# A minibinder against a STAS/SEC14 domain

A phenylalanine lies among leucine, isoleucine and valine side chains on a helical face of the target, a STAS/SEC14 domain-containing protein from Anaerolineae. Arginines and an aspartate border this hydrophobic patch.

Target: MNVNDYEIEWLTDRVILITWHKSPMDPNVTTAYIRELHEILYSVTEPIFFLSDLRKGRIQDVRALQGLAELTKHKNWGGGASFSQNPLTRIFVDTVRRLAADINTRDGIFLTPEKAIAYLESLEPHITEDIDWNAVLGLNDD

Starting binder: SEREQVIDLLQRAIDAEVRGDLDASEAAVNEIYARFGKSNPDNFGETVFRFYSDYQDYLAAARQ

That phenylalanine is target F92, and the 64-residue binder meets the surface around it with helices 1 and 3. Every structure and binding outcome here is computed, not measured. Each trial makes substitutions in the binder and is compared with the baseline, the best design so far.

## The outer edges of helices 1 and 3

Trial 1 is R3M/F51I. Binder R3 touches target L99, and F51 lies against target R90, I91 and D94. Given this pair, the binder is predicted to bind worse, so the baseline stands. M3 keeps L99, while I51 touches I91 and T95 and leaves R90 and D94. The smaller, branched isoleucine may fit less well, but the two effects cannot be separated.

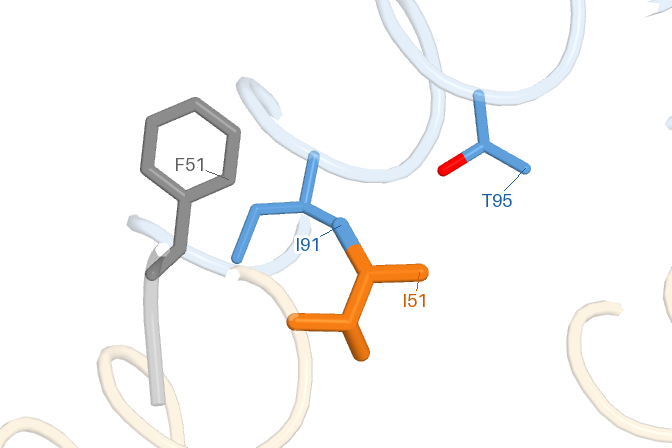
F51I with target I91 and T95, the old binder laid onto the new pose; the old side chain is gray, the new one orange and target residues blue. Throughout, dashed lines are the polar contacts of just the one model drawn; only those that persist from model to model count as bonds in the text.

Trial 2, R3I/Y58D, replaces the residues resting on target L99 and P87, respectively. The pair is predicted to be about neutral for affinity and is set aside. Both contacts survive, and binder L10 gains target V62. Position 58 apparently can meet the proline without an aromatic ring.

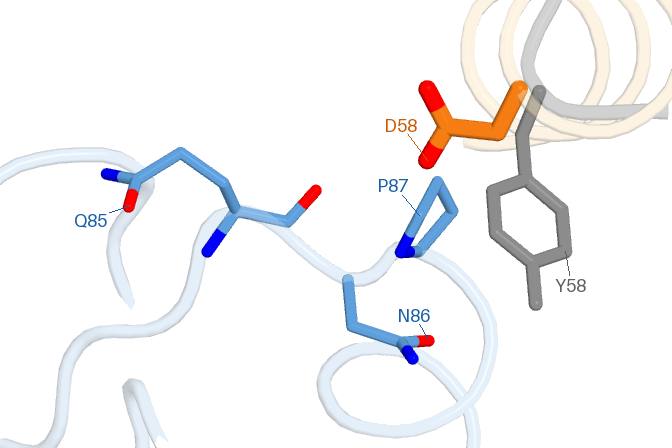
Y58D with target Q85, N86 and P87.

## The target backbone at Q60 and V62

Trial 3 is Q11N/F44H. Binder Q11 hydrogen-bonds to the backbone of target Q60 and V62 and leans on V62, while F44 only grazes target T95, R98 and L99. The model predicts impaired binding, and the pair is dropped. No reliable pose emerges. Asparagine, one methylene shorter, may fail to reach the backbone, though F44H could also be responsible.

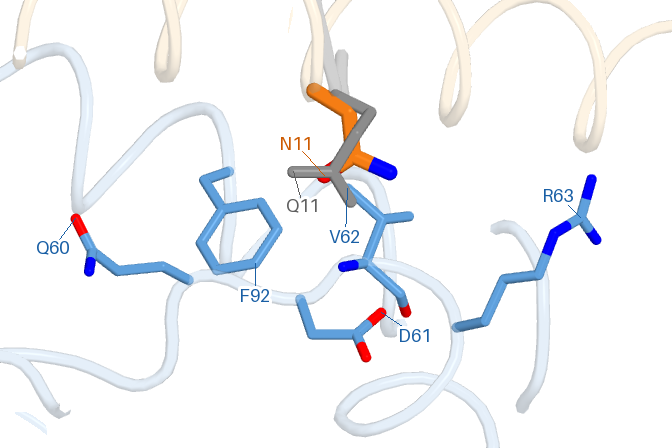
Q11N laid onto the earlier design's pose, with target Q60, D61, V62, R63 and F92.

Trial 4, Q11F/F44M, replaces the same backbone-bonding glutamine and peripheral phenylalanine. In prediction, it underperforms the baseline and is discarded. The pose is again uncertain. A phenyl ring cannot make the glutamine's hydrogen bonds, so both trials fit a need for Q11, but neither excludes a role for F44 in the binder's fold.

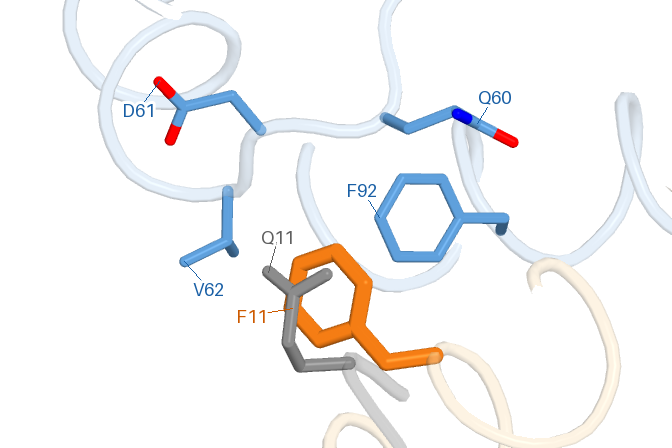
Q11F with target Q60, D61, V62 and F92.

## Around target V62 and D94

Trial 5 is I7Y/R50D. Binder I7 touches target V62, and R50 forms a salt bridge with target D94. Predicted binding stays about where it is, as does the baseline. Y7 spreads across V62, Q66, V96 and L99, while D50 has no lasting contact. The ring's wider coverage may offset the lost bridge, or both may matter little.

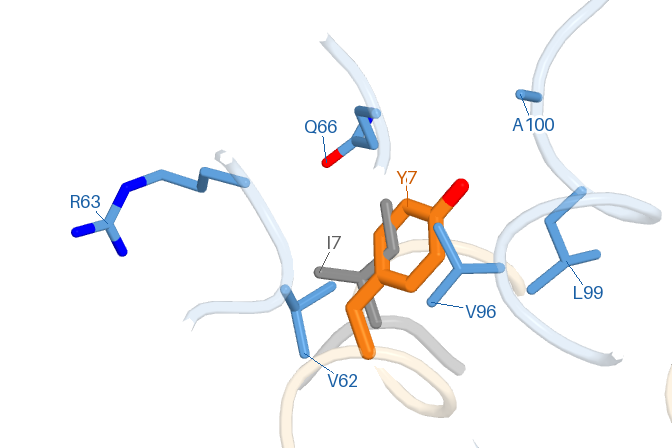
I7Y with target V62, R63, Q66, V96, L99 and A100.

Trial 6, F51R, replaces the ring lying against target R90, I91 and D94. With arginine here, the binder is expected to bind much as before, so F51 stays. R51 touches R90 and I91 and forms a salt bridge with D94, but brings its positive charge near R90. Attraction and repulsion may roughly cancel.

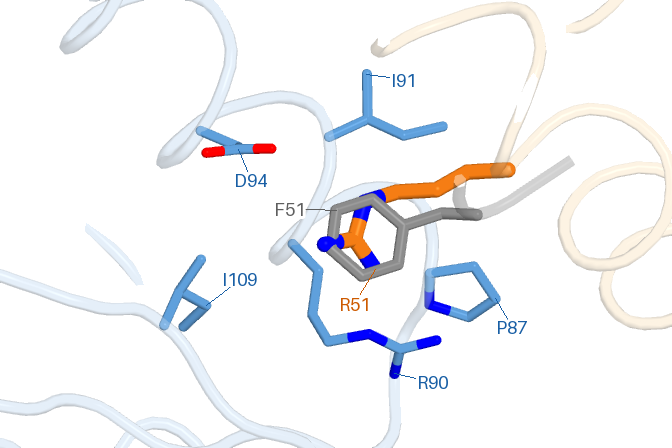
F51R with target P87, R90, I91, D94 and I109.

## Around target L88

Trial 7 is S25H, on helix 2, where the serine just brushes target L88. The substitution reduces predicted affinity and is not kept. The model cannot place this variant with confidence, so contacts offer no explanation. A rigid, polar ring may be a poor neighbor for the hydrophobic patch.

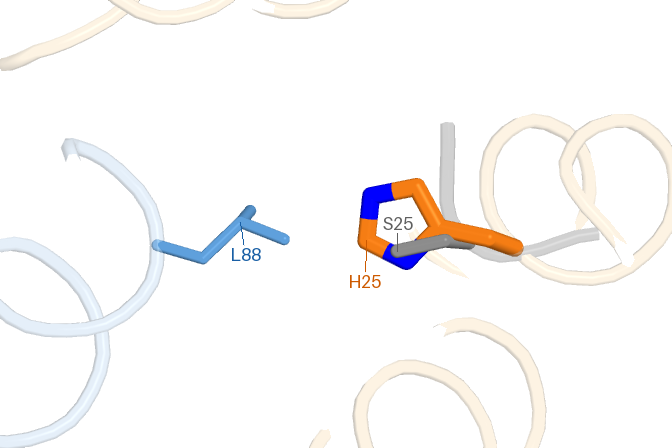
S25H with target L88.

Trial 8 is E17F/R50W. Binder E17 has a salt bridge to target R58, a hydrogen bond to N86 and contact with L88, while R50 pairs with target D94. The model predicts essentially unaltered binding, and the baseline holds. F17 retains only L88, and W50 finds no stable partner.

The pose also shifts. Binder T47, F51 and D54 gain target L99, T95 and I91, respectively. Binder I14 leaves R58, D54 leaves P87, and T47 loses its hydrogen bond to R98. The new packing may compensate for the lost polar bonds.

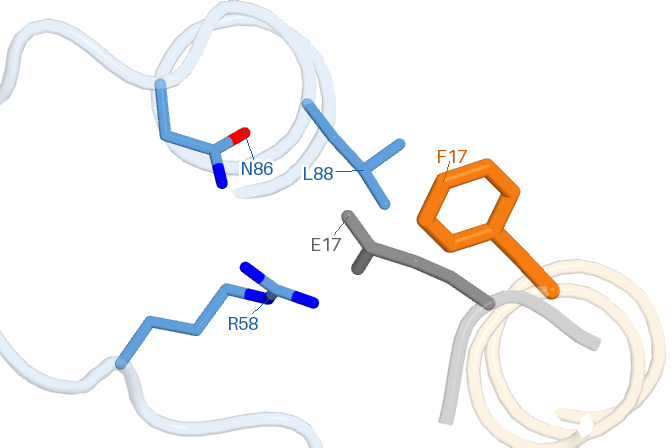
E17F with target R58, N86 and L88.

Trial 9, V29R, changes a helix 2 valine in marginal contact with target L88 and I91. It falls far below the baseline in predicted binding and is discarded. No dependable pose results. A long, charged side chain may crowd the hydrophobic patch or disturb the binder's own core, so slight contact need not mean room to spare.

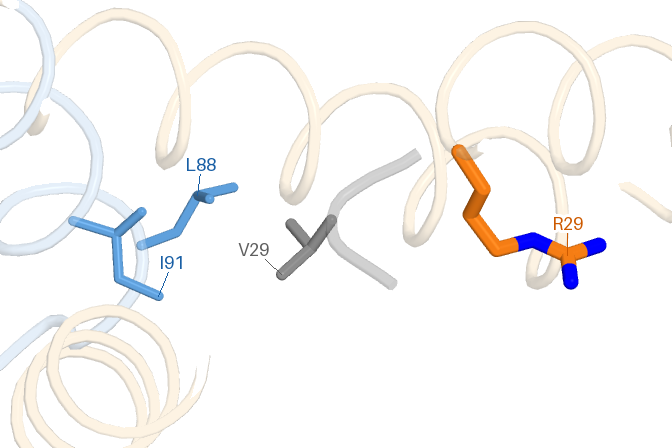
V29R laid onto the earlier design's pose, with target L88 and I91.

## Target R63 and the central helix

Trial 10 is D8T, at an aspartate that forms a salt bridge with target R63. Computed binding hardly moves, and D8 remains. T8 only skims R63. The bridge seems dispensable, perhaps because water competes for charges at the rim of an interface.

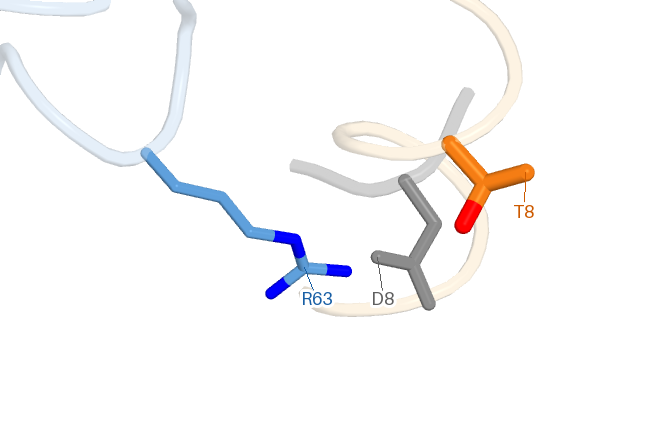
D8T with target R63.

Trial 11 is R3W/T47L. Binder R3 touches target L99, while T47 lies against target I91, D94 and T95 and hydrogen-bonds to D94 and R98. Given both changes, the binder is predicted to bind about as well, so neither is adopted. W3 still touches L99, and L47 touches only R98. The threonine's hydrogen bonds appear nonessential, unless tryptophan masks their loss.

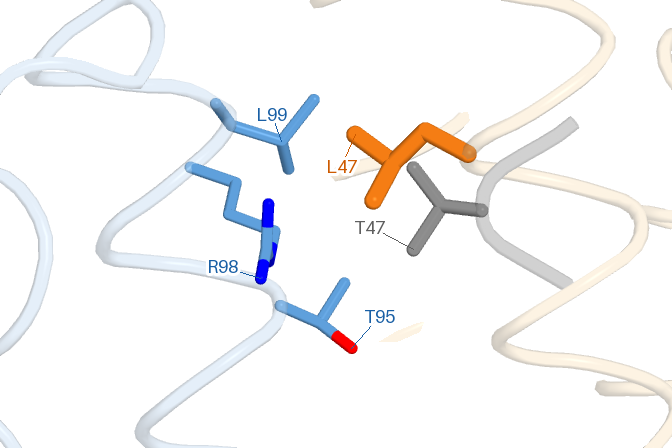
T47L with target T95, R98 and L99, the old binder laid onto the new pose.

Trial 12 is I7V/Y55L. Binder I7 contacts target V62, and Y55 covers target P87, L88 and I91. The pair is roughly neutral for predicted affinity, leaving the baseline unchanged. V7 touches V62 and R63, while L55 keeps only P87. Binder L10 gains V62 and Y58 hydrogen-bonds to target N86, which may make up for the smaller side chains.

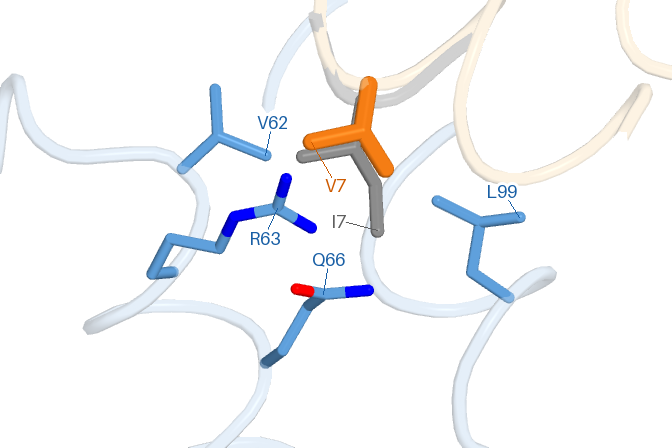
I7V with target V62, R63, Q66 and L99.

## The surface beside target L99

Trial 13, R3K, puts another positive side chain in place of the arginine on target L99. The model predicts little change in binding, and R3 stays. K3 keeps L99, binder E4 gains a salt bridge with target R63, and I14 loses target R58. Similar length and charge probably make this an even exchange.

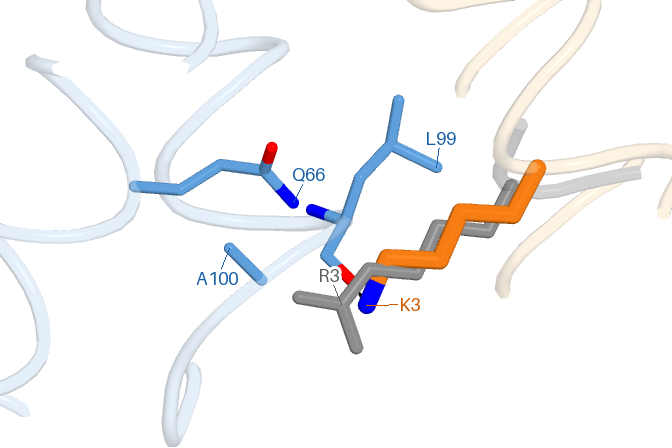
R3K with target Q66, L99 and A100.

Trial 14, R3Q, puts a neutral amide at the same L99 contact. It far outperforms the baseline in predicted binding and becomes the new baseline. Q3 still touches L99, so the contacts do not explain the gain. Removing positive charge near an arginine-rich site could help, but the uncharged methionine, isoleucine and tryptophan gave no gain in their paired trials. The benefit may be particular to glutamine.

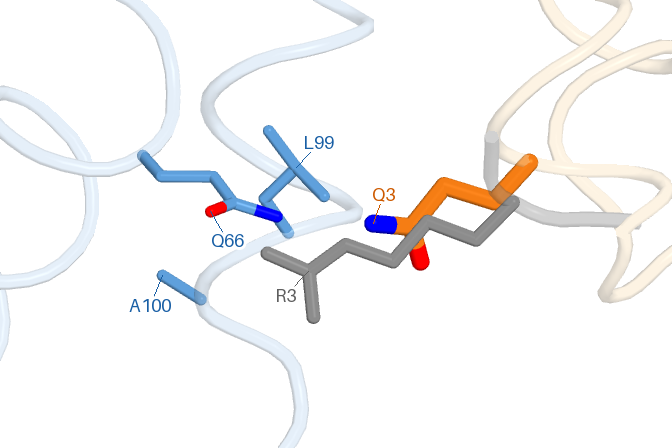
R3Q with target Q66, L99 and A100.

Trial 15 is I7F/F51L. In this baseline, binder I7 touches target V62 and R63, and F51 lies against target R90, I91 and D94. Predicted binding goes up, and both substitutions join Q3. F7 spans V62, Q66, V96 and L99, while L51 touches T95.

Binder L10 gains target F92, T47 packs against T95, and N43 hydrogen-bonds to the backbone of R98. Binder I14 loses R58, and the hydrogen bonds from E17 to N86 and T47 to D94 disappear. Broader nonpolar contact is a plausible cause. However, Y7 covered the same residues with no net gain alongside R50D, and neither F7 nor L51 is tested alone.

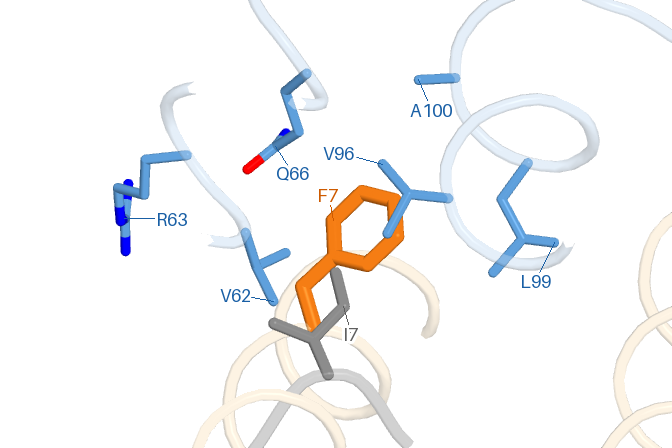
I7F with target V62, R63, Q66, V96, L99 and A100.

Trial 16 is E4Q/F7K. Binder E4 has no persistent target contact, and F7 covers target V62, Q66, V96 and L99. With these changes the binder is predicted to bind worse, so the baseline is retained. Q4 likewise has no steady partner. K7 keeps V62, Q66 and L99 and hydrogen-bonds to Q66, but loses V96, and binder Q3 leaves L99. A charged, flexible chain probably suits this largely nonpolar surface less than a ring, though losing E4's negative charge may contribute.

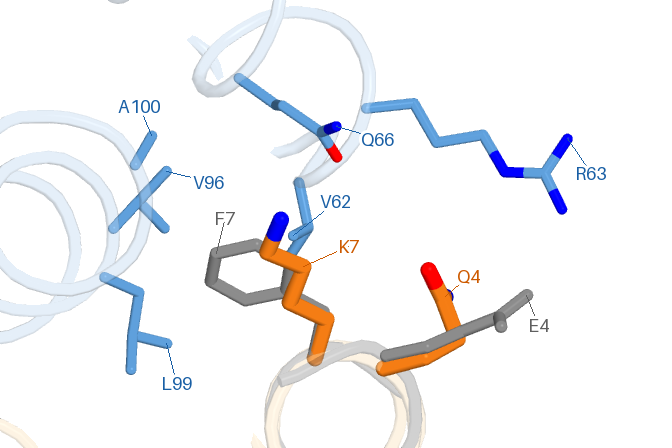
F7K and E4Q with target V62, R63, Q66, V96, L99 and A100.

## Target F92, D94 and R98

Trial 17 is S25L/R50K. Binder S25 now has no consistent target contact, and R50 sits near the like charge of target R98. The pair enhances predicted affinity and is carried forward. L25 reaches target F92, which binder Y55 gives up. K50 forms a salt bridge with target D94 and rests against R98, still close to its charge. Binder F7 gains target A100, while D54 comes near the like charge of D94.

Leucine may suit the hydrophobic patch where histidine did not, and the salt bridge may help, but the credit cannot be divided.

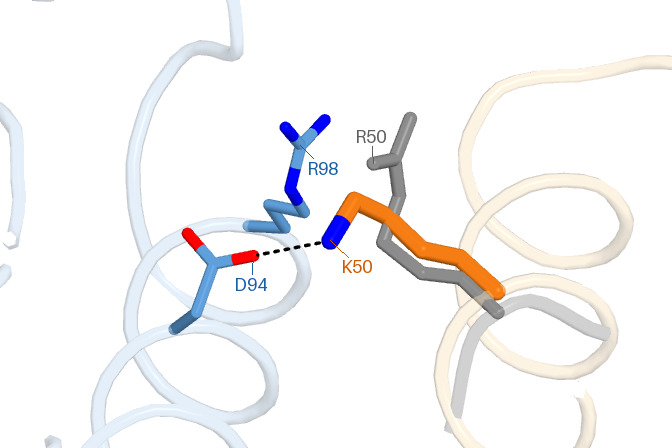
R50K with target D94 and R98.

## What this target wants from a binder

The best design overall carries R3Q/I7F/S25L/R50K/F51L. Its modelled interface is confident, and its predicted binding is far better than that of the start.

Final binder: SEQEQVFDLLQRAIDAEVRGDLDALEAAVNEIYARFGKSNPDNFGETVFKLYSDYQDYLAAARQ

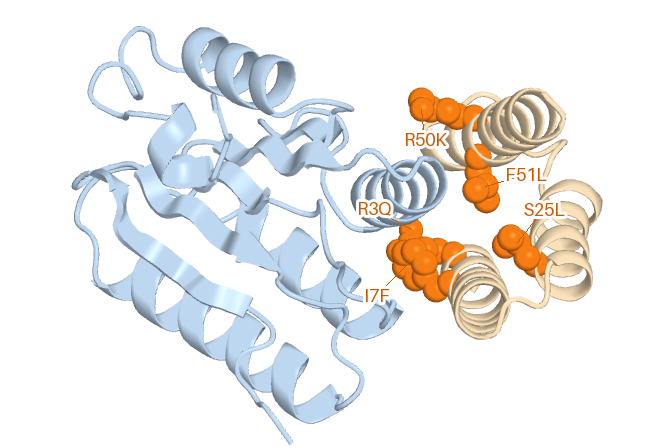
The whole final complex, with the target pale blue, the binder pale orange and side chains that differ from the start as orange spheres.

The predictions favor nonpolar coverage of target F92, supplied by binder L10, A13, I14 and L25, with Y55 and Y58 on neighboring L88. They also favor phenylalanine at binder position 7, spanning target V62, Q66, V96, L99 and A100. Glutamine at position 3, beside target L99, gives the only isolated gain, although its cause is unclear. Binder Q11 is best kept for its hydrogen bonds to the target backbone at Q60 and V62, along with F44, which always changed with it.

The rim appears more tolerant. Binder E17 pairs with target R58 and K50 with target D94, yet variants lacking salt bridges at positions 8, 17 or 50 hold level in prediction. Binder T47 covers target T95, R98 and L99, while L51 has no steady contact in the final model.

The predictions argue most strongly against arginine at binder position 29, and also against histidine at 25. Lysine at 7 and the R3M/F51I pair are best avoided too, though the evidence for each comes from a double substitution.